# Side-chain changes in a minibinder against TfoX

The target was the competence protein TfoX from Hyphomicrobiales, possibly a single domain of it.

Target sequence: MTDTIEDLPNLGPYIAKRLAEIGVRSADGLRAMGAVEAYARLKFQFGRGVTLNALWAMDAALSGIDWRHLTDERKHKLKMLLAARSSSS

Starting minibinder: MSRRVRRVLRRLLPHRSDRQIRRLERRLDRAARRVVAAEPSVSAERLILEALERRGRAEPEALLVMSENELEMMLWDTYEEMN

Here is the predicted structure of the unmutated complex.
């Protein structure tokens, strides 16, 4: 059973540290927040160092798959969800 | 292993031991070769040097914290920025 961010696929100590700085310290915490919200908060806090590869990595991690195997359809859906989030603020 | 990469790493991390620098170089090389295996149009050395310029300069100590998967992700980010 996976408890920490570092135990998830795709994710390691660097992104775990950044997630902790936005209040996400566990795999369950990331699962509850979701990849889109976590990405938006990371991007807001850390800027240009946070790219869409981080969004792919977190979404794929929550599904237990390699981020490089995320489909173009899924990536498009994630981008649309991210855009909808920003416009509904 | 590239002497140019090692030279840049020593400049970015001047207070780190030779052992730490060589270990980081080897980890970057392994990560870069995984990118090149998927995208052979780029050389591992060029990819690493670009990543160090674009991302390493701003936060060089982060390179020592990153896992090899995270280093690979950084190199993929760099590849995408180059194209």
């Amino acid at each position: 059973m996976t408890d920490t961010i570092e135990d998830l696929p795709n994710l390691g100590p660097y992104i775990a540290k950044r997630l902790a700085e936005i209040g996400v310290r566990s795999a369950d915490g990331l699962r509850a927040m979701g990849a889109v919200e976590a990405y938006a908060r990371l991007k807001f806090q850390f800027g240009r160092g946070v790219t869409l590869n981080a969004l792919w990595a977190m979404d794929a991690a929550l599904s237990g798959i390699d981020w490089r195997h995320l489909t173009d359809e899924r990536k498009h859906k994630l981008k649309m969800l991210l855009a909808a989030r920003s416009s509904s603020s | 292993m590239s002497r140019r990469v090692r030279r840049v790493l020593r400049r970015l991390l001047p207070h780190r031991s030779d052992r730490q620098i060589r270990r980081l170089e080897r980890r970057l090389d392994r990560a870069a070769r995984r990118v090149v295996a998927a995208e052979p149009s780029v050389s591992a050395e060029r990819l690493i040097l670009e990543a160090l310029e674009r991302r390493g300069r701003a936060e060089p100590e982060a390179l020592l914290v990153m896992s090899e998967n995270e280093l690979e992700m950084m190199l993929w980010d760099t590849y995408e920025e180059m194209n």

Every structure and change in binding described here was predicted by computation, not measured.

## Round 1: Arg55→Ser, Asp77→Tyr, Glu80→Asp

The binder's Asp77 hydrogen-bonded to the target's Thr51 and Asn53, while Arg55 and Glu80, respectively, grazed those residues. With these changes, interaction was predicted to be disfavoured, and the starting sequence remained the working design. Tyr77 lay against the same pair and the target's Leu52 without hydrogen bonding, and Ser55 and Asp80 made no lasting contact. Bulk was probably a poor substitute for polar bonds.

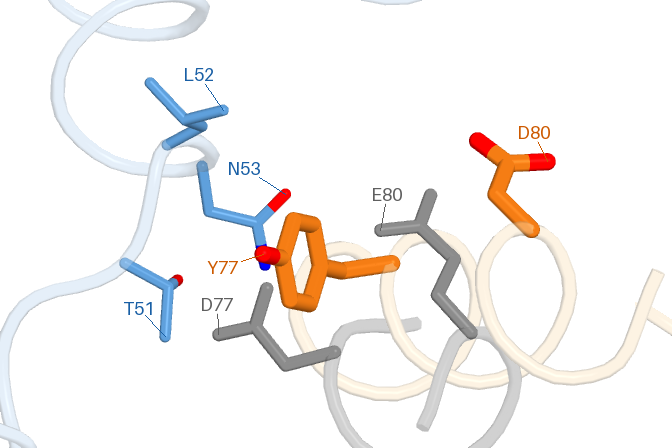
Asp77→Tyr and Glu80→Asp near the target's Thr51, Leu52 and Asn53, with old side chains gray, new ones orange and target residues blue. Throughout, dashed lines are the polar contacts of just the one model drawn; the text follows the consensus of the predictions, so the two can differ.

## Round 2: Ser67→Ala, Glu72→Leu, Asp77→Phe

The binder's Ser67 brushed the target's Gly12 and Pro13, Glu72 formed a salt bridge with its Arg68, and Asp77 bonded to its Thr51 and Asn53. The predicted grip loosened greatly. No reliable complex emerged, perhaps because hydrocarbon side chains could replace neither carboxylate's bonds.

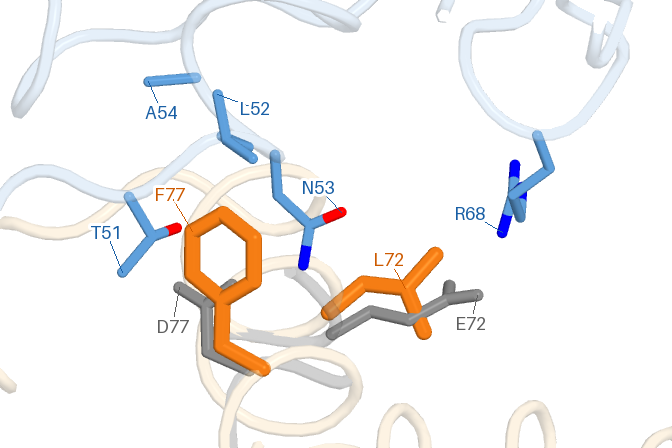
Asp77→Phe and Glu72→Leu, laid onto the earlier pose, near the target's Thr51, Asn53 and Arg68.

## Round 3: Ala62→Asp, Val65→Asp, Met73→Gln

Ala62 rested on the target's Tyr14, Val65 on its Pro13 and Tyr14, and Met73 on its Asn53, Ala57 and Trp67. After the changes, predicted affinity was lower. Asp62 and Asp65 formed salt bridges with the target's Arg18 and Lys17, respectively, and Gln73 bonded to its Asn10 backbone. However, contact with Pro13 and Ala57 lapsed, as did the binder's Glu59 hydrogen bond to Tyr14. The new polar pairs apparently did not repay these losses.

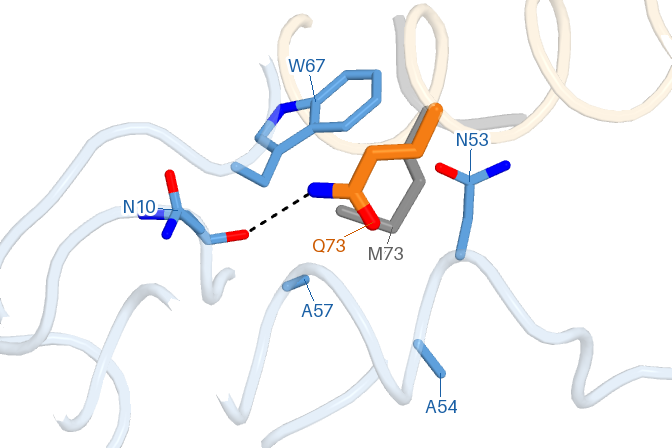
Met73→Gln among the target's Asn10, Asn53, Ala57 and Trp67.

## Round 4: Glu59→Asp, Ala62→Phe, Asn69→Gln

Glu59 bonded to the target's Tyr14 and Arg18, Ala62 touched that tyrosine, and Asn69 hydrogen-bonded to the target's Asn10 backbone. The variant was modelled as a compromised binder. Phe62 still met Tyr14, and Gln69 lay against the target's Asn10 and Trp67 without the hydrogen bond. Asp59, one carbon shorter than glutamate, lost steady contact, suggesting that reach mattered alongside charge.

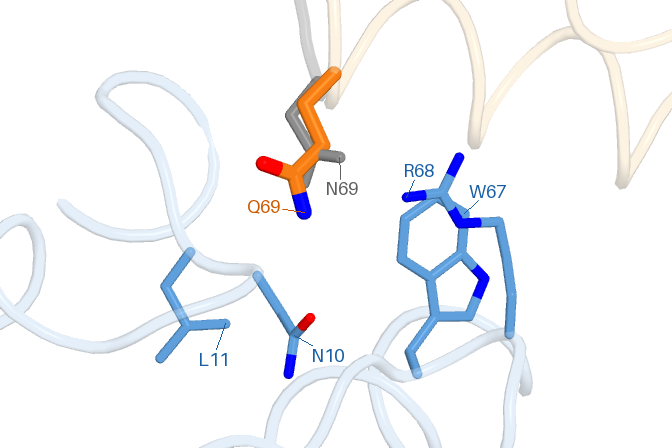
Asn69→Gln beside the target's Asn10 and Trp67.

## Round 5: Glu59→Asp, Glu72→Arg, Glu80→Ile

Glu59 and Glu72 paired with the target's Arg18 and Arg68, respectively, and Glu80 skimmed its Asn53. Introducing these changes was predicted to lower binding sharply. The complex could not be placed reliably. Arg72 would face another positive charge, a plausible cause, though it was not tested alone.

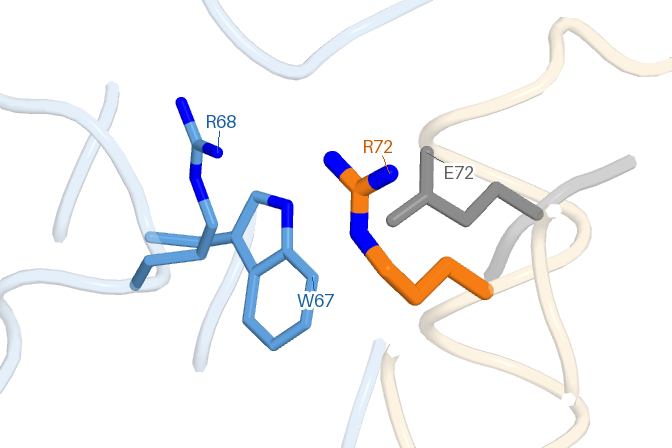
Glu72→Arg near the target's Trp67 and Arg68.

## Round 6: Arg55→Tyr, Ala62→Ser, Glu72→Leu

Arg55 grazed the target's Thr51, Ala62 sat against its Tyr14, and Glu72 paired with its Arg68. In this variant, the computed interaction was strongly disfavoured. No dependable arrangement was found. Leu72 was shared with round 2, casting suspicion on the missing salt bridge.

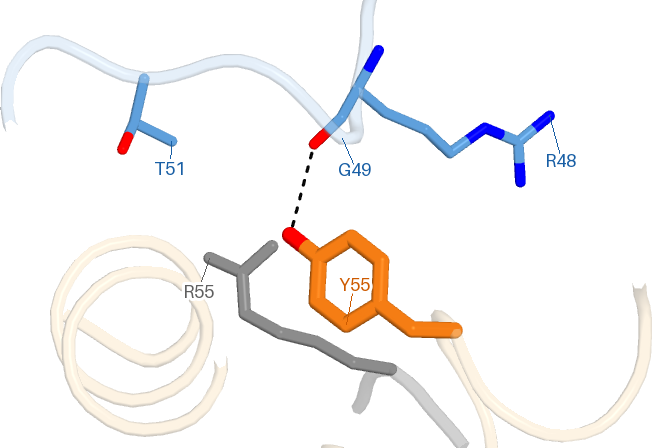
Arg55→Tyr near the target's Arg48, Gly49 and Thr51.

## Round 7: His15→Gly, Val65→Ile, Met73→Arg

The binder's His15 had no lasting target contact. Val65 covered the target's Pro13 and Tyr14, and Met73 lay against its Asn53, Ala57 and Trp67. The predicted grip tightened, and this became the working design.

Gly15 stayed clear of the target and Ile65 kept valine's partners. Arg73 preserved methionine's packing and added a hydrogen bond to the target's Asn10 backbone, against which residue the binder's Asn69 now packed. Arginine's long stem and polar tip plausibly suited this mixed surface, although the gain belonged to the changes together.

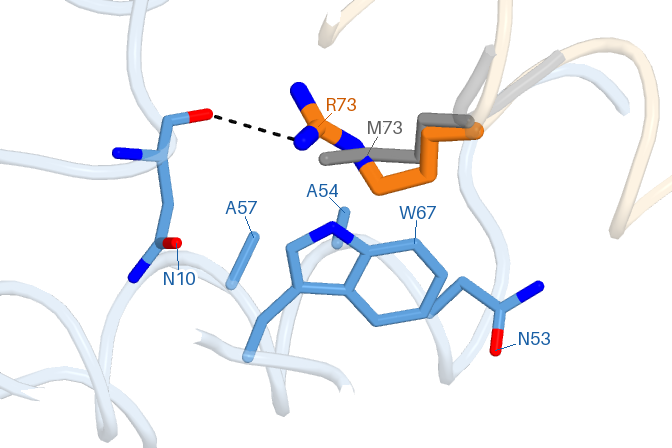
Met73→Arg among the target's Asn10, Asn53, Ala57 and Trp67.

## Round 8: Glu59→Asp, Arg73→Lys, Glu80→Gln

In the new working design, Glu59 engaged the target's Tyr14 and Arg18, Arg73 reached from its Asn10 to Trp67, and Glu80 hydrogen-bonded to its Asn53. Predicted affinity after the changes was much lower. Asp59 retained only the Arg18 salt bridge, Lys73 touched only Ala57 and Trp67 of the target, and Gln80 disengaged. Chemically similar replacements seemingly could not reproduce the hydrogen-bond geometry.

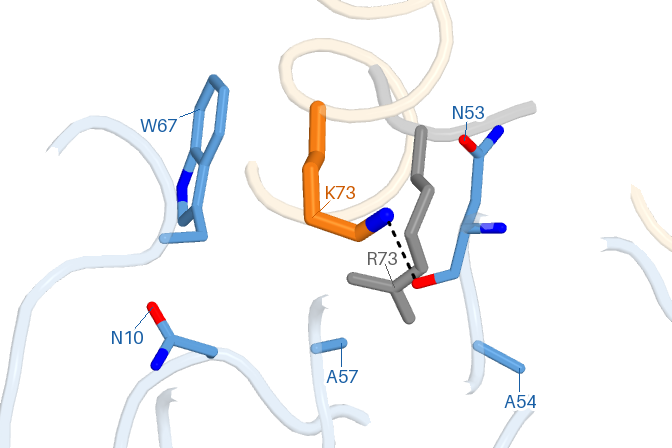
Arg73→Lys among the target's Asn10, Asn53, Ala57 and Trp67.

## Round 9: Glu25→Ala, Asp29→Glu, Asn69→Val

Glu25 and Asp29, in the binder's second helix, made no steady target contact, while Asn69 lay against the target's Asn10. The variant behaved in the model as an improved binder and became the working design. Val69 still touched Asn10, and Ala25 and Glu29 remained off the interface. The contacts did not explain the gain, though alanine and glutamate, both good helix formers, may have steadied the fold.

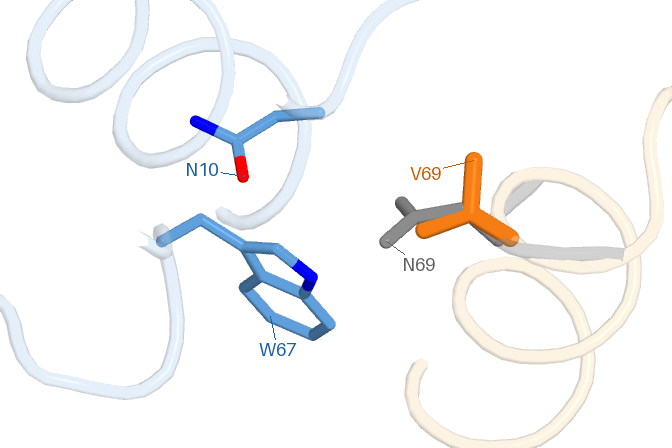
Asn69→Val beside the target's Asn10 and Trp67.

## Round 10: Ile65→Asp, Met66→Pro, Arg73→Met

Ile65 and Met66 leaned on the target's Tyr14, with Ile65 also covering its Pro13, and Arg73 bonded to its Asn10 backbone. Introducing the changes was expected to lower binding greatly. No trustworthy complex resulted. Methionine had been tolerated at 73 originally, so a charge at 65 and a rigid proline in the binder's loop probably contributed.

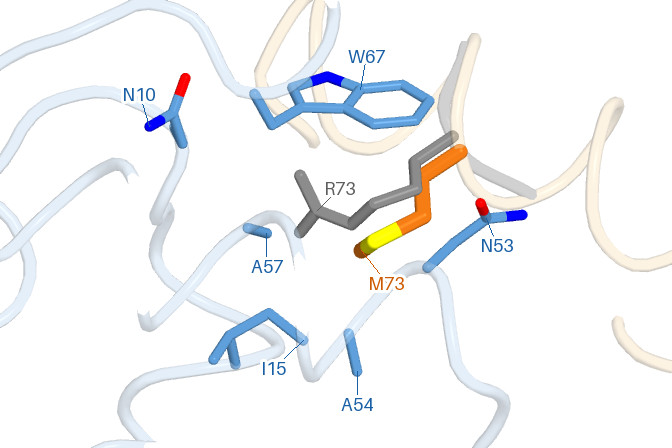
Arg73→Met near the target's Asn10, Asn53, Ala57 and Trp67.

## Round 11: Glu59→Trp, Glu80→Leu, Glu81→Ile

Glu59 held the target's Tyr14 and Arg18, Glu80 bonded to its Asn53, and Glu81 had no regular partner. With these replacements, the predicted interaction was heavily disfavoured. The binder found no definite position. Exchanging acids for hydrophobic groups presumably sacrificed polar bonds at both ends of the interface.

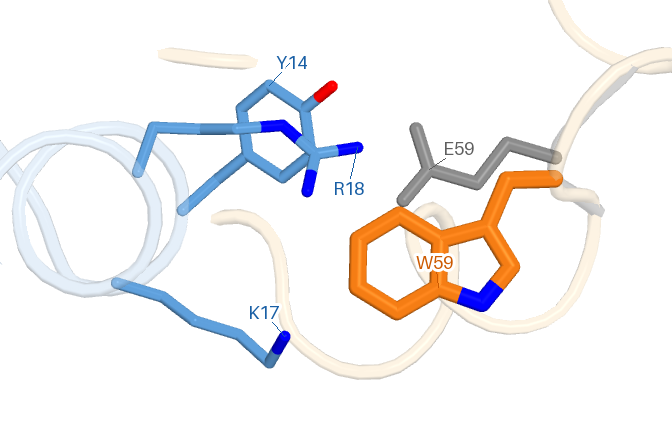
Glu59→Trp, laid onto the earlier pose, near the target's Tyr14, Lys17 and Arg18.

## Round 12: Arg55→Leu, Glu72→Ala, Arg73→Pro

Arg55 brushed the target's Gly49 and Thr51, Glu72 paired with its Arg68, and Arg73 contacted its Asn10, Asn53, Ala57 and Trp67. The modelled grip loosened severely. No reliable structure of the complex was obtained. Alanine could not form the salt bridge, and proline, lacking a backbone amide hydrogen, may have disrupted the binder's last helix.

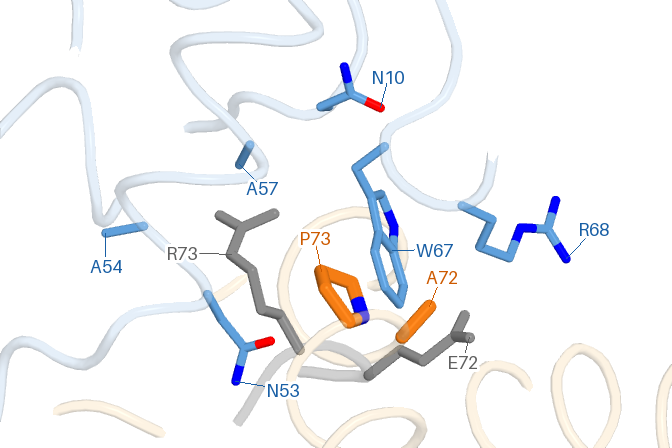
Arg73→Pro and Glu72→Ala near the target's Asn10, Asn53, Trp67 and Arg68.

## Round 13: Arg55→Gln, Met66→Pro, Arg73→Leu

Arg55 skimmed the target's Gly49 and Thr51, Met66 touched its Tyr14, and Arg73 spanned its Asn10, Asn53, Ala57 and Trp67. After the changes, computed affinity was far lower. Gln55 lost contact, and Leu73 reached only Trp67. Pro66 still met Tyr14, but the binder's Ala62 left that ring and Glu59 lost its bonds to Tyr14 and Arg18. Proline may have shifted the preceding segment.

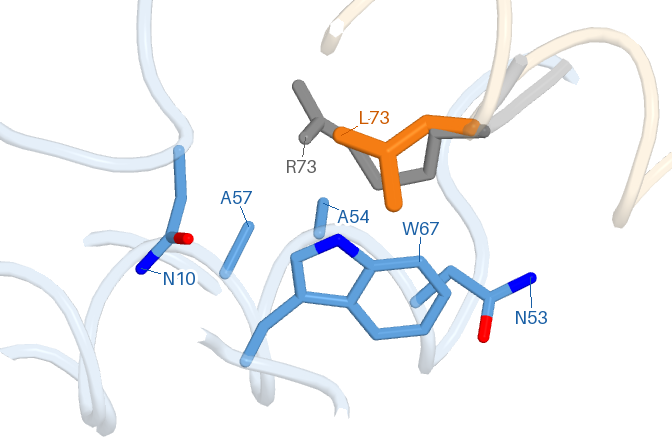
Arg73→Leu among the target's Asn10, Asn53, Ala57 and Trp67.

## Round 14: Glu59→Asp, Glu70→Leu, Glu72→Asp

Glu70 hydrogen-bonded to the backbone of the target's Gly12, Tyr14 and Ile15, while Glu59 and Glu72 paired with its Arg18 and Arg68. The variant was predicted to be a badly compromised binder. Its placement was uncertain. Backbone amides at the start of a helix, as here on the target, welcome a carboxylate. Leucine could not satisfy them, and the shortened acids may have added to the loss.

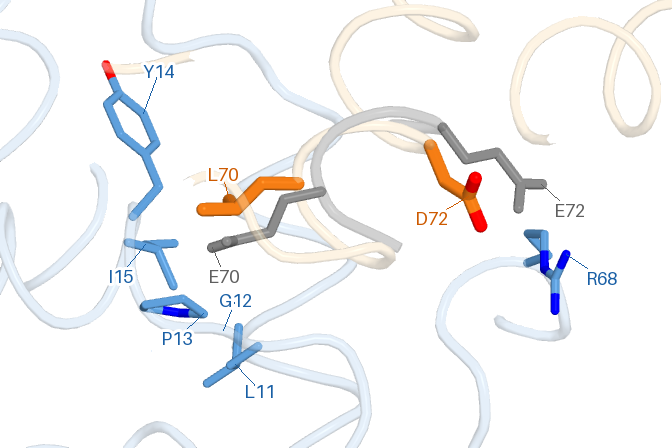
Glu70→Leu and Glu72→Asp, laid onto the earlier pose, near the target's Gly12, Tyr14, Ile15 and Arg68.

## Round 15: Glu59→Asp, Glu70→Val, Glu80→Ala

Glu59 engaged the target's Tyr14 and Arg18, Glu70 capped its helix at Gly12 to Ile15, and Glu80 bonded to its Asn53. Introducing these changes was computed to lower binding steeply. No convincing complex formed. Asp59 had allowed one in rounds 4 and 8, which pointed toward the hydrogen bonds that valine and alanine could not make.

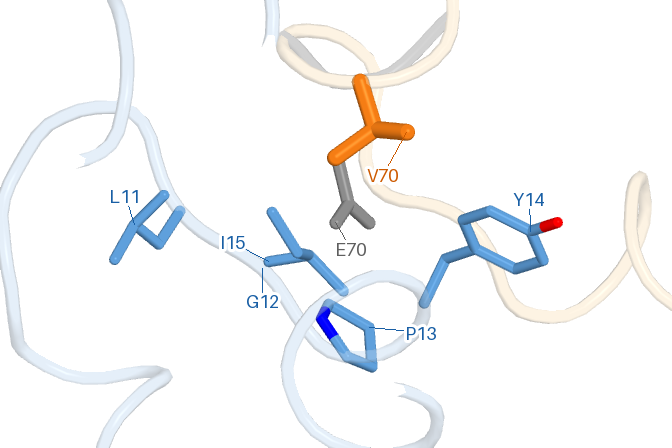
Glu70→Val, laid onto the earlier pose, near the target's Gly12, Tyr14 and Ile15.

## Round 16: Glu59→Gln, Ala62→Met, Glu70→Thr

Glu59, Ala62 and Glu70 all touched the target's Tyr14, with Glu59 also pairing with its Arg18 and Glu70 bonding to its backbone. Under this variant, the modelled interaction was strongly disfavoured. The binder could not be positioned with confidence. Threonine, though polar, was probably too short to cap the target's helix, and neutral Gln59 could form no salt bridge.

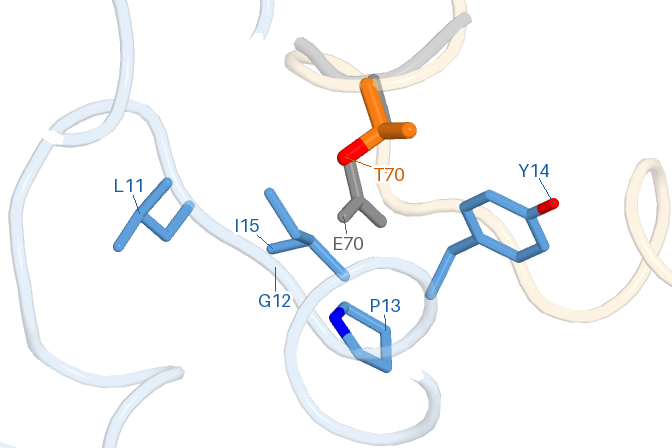
Glu70→Thr, laid onto the earlier pose, near the target's Gly12, Tyr14 and Ile15.

## Round 17: Ile65→Phe, Glu70→Met, Arg73→Ser

Ile65 covered the target's Pro13 and Tyr14, Glu70 bonded to the adjoining target backbone, and Arg73 to that of its Asn10. The predicted grip loosened markedly. No settled arrangement appeared. Methionine offered glutamate's length without its carboxylate, suggesting that length alone was insufficient, although Phe65 and the small Ser73 could share the blame.

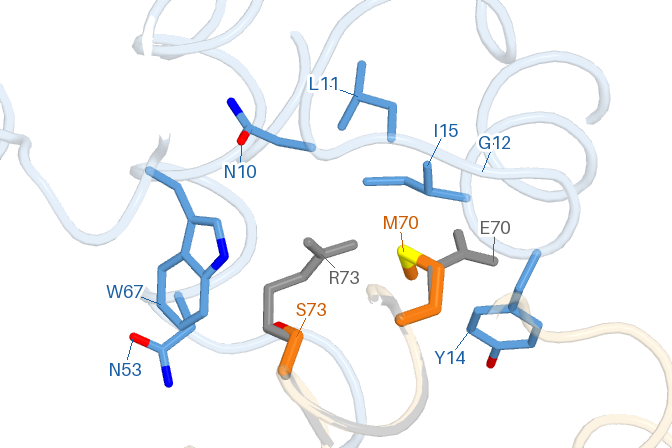
Glu70→Met and Arg73→Ser, laid onto the earlier pose, near the target's Asn10, Gly12, Tyr14 and Trp67.

## Round 18: Glu70→Ala, Glu72→Arg, Asp77→His

Glu70 capped the target's helix, Glu72 paired with its Arg68, and Asp77 bonded to its Thr51 and Asn53. Expected affinity after the changes was much lower. The model gave no dependable complex. Stripping these acids from the binder's last helix, and setting a like charge opposite Arg68, probably removed its main polar anchors.

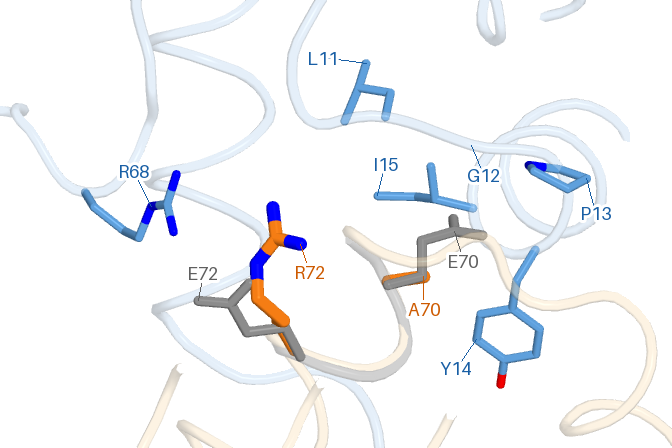
Glu70→Ala and Glu72→Arg, laid onto the earlier pose, near the target's Gly12, Tyr14, Ile15 and Arg68.

## Round 19: Arg55→Ile, Glu72→Met, Glu80→Gln

Arg55 grazed the target's Gly49 and Thr51, Glu72 paired with its Arg68, and Glu80 bonded to its Asn53. The variant was modelled as a severely compromised binder. Its position on the target remained unresolved. Since Arg55 made little contact and Gln80 had permitted a complex in round 8, the lost salt bridge was the likeliest cause.

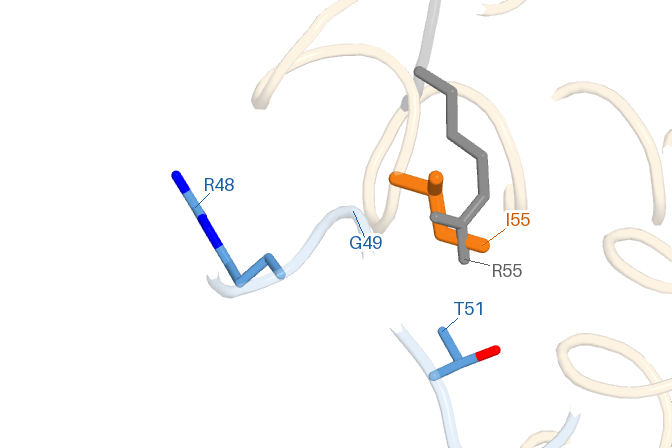
Arg55→Ile near the target's Arg48, Gly49 and Thr51.

## The resulting design

The best design was that of round 9, carrying His15→Gly, Glu25→Ala, Asp29→Glu, Val65→Ile, Asn69→Val and Met73→Arg. It was predicted to bind far better than the starting design, with a confidently modelled interface.

Final sequence: MSRRVRRVLRRLLPGRSDRQIRRLARRLERAARRVVAAEPSVSAERLILEALERRGRAEPEALLIMSEVELERMLWDTYEEMN

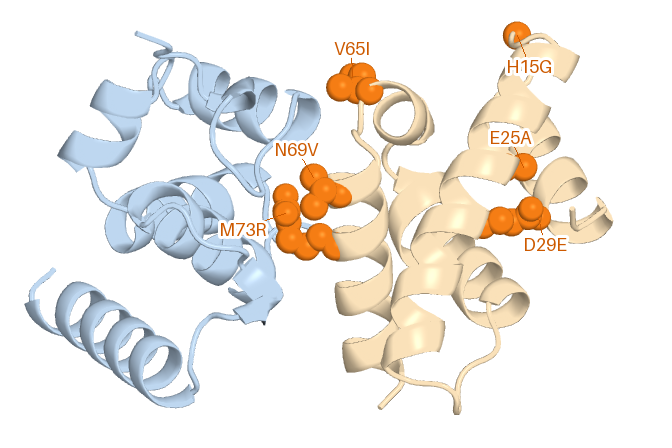
The whole final complex, with the target pale blue, the binder pale orange and side chains that differ from the start as orange spheres.

## What the target wants from a binder

The predictions favoured well-placed acids on the binder: Glu70 against the target's backbone at Gly12, Tyr14 and Ile15, Glu72 opposite its Arg68, Glu59 reaching its Tyr14 and Arg18, Asp77 at its Thr51 and Asn53, and Glu80 at its Asn53. Every variant that altered Glu70 or Glu72 lacked a reliable complex, although each carried other changes too.

Between these anchors, the favoured binder side chains were nonpolar: Ala62, Ile65 and Met66 around the target's Tyr14, Val69 against its Asn10, and Trp76 against its Trp67. Position 73 was best served by arginine, which could pack along the target's Asn53, Ala57 and Trp67 while bonding to its Asn10 backbone.

The predictions argued against shortening or neutralising the binder's interface acids, reversing the charge at 72, placing acids at 62 and 65, or introducing proline at 66 or 73. Because the changes always came in groups, these preferences remained inferences.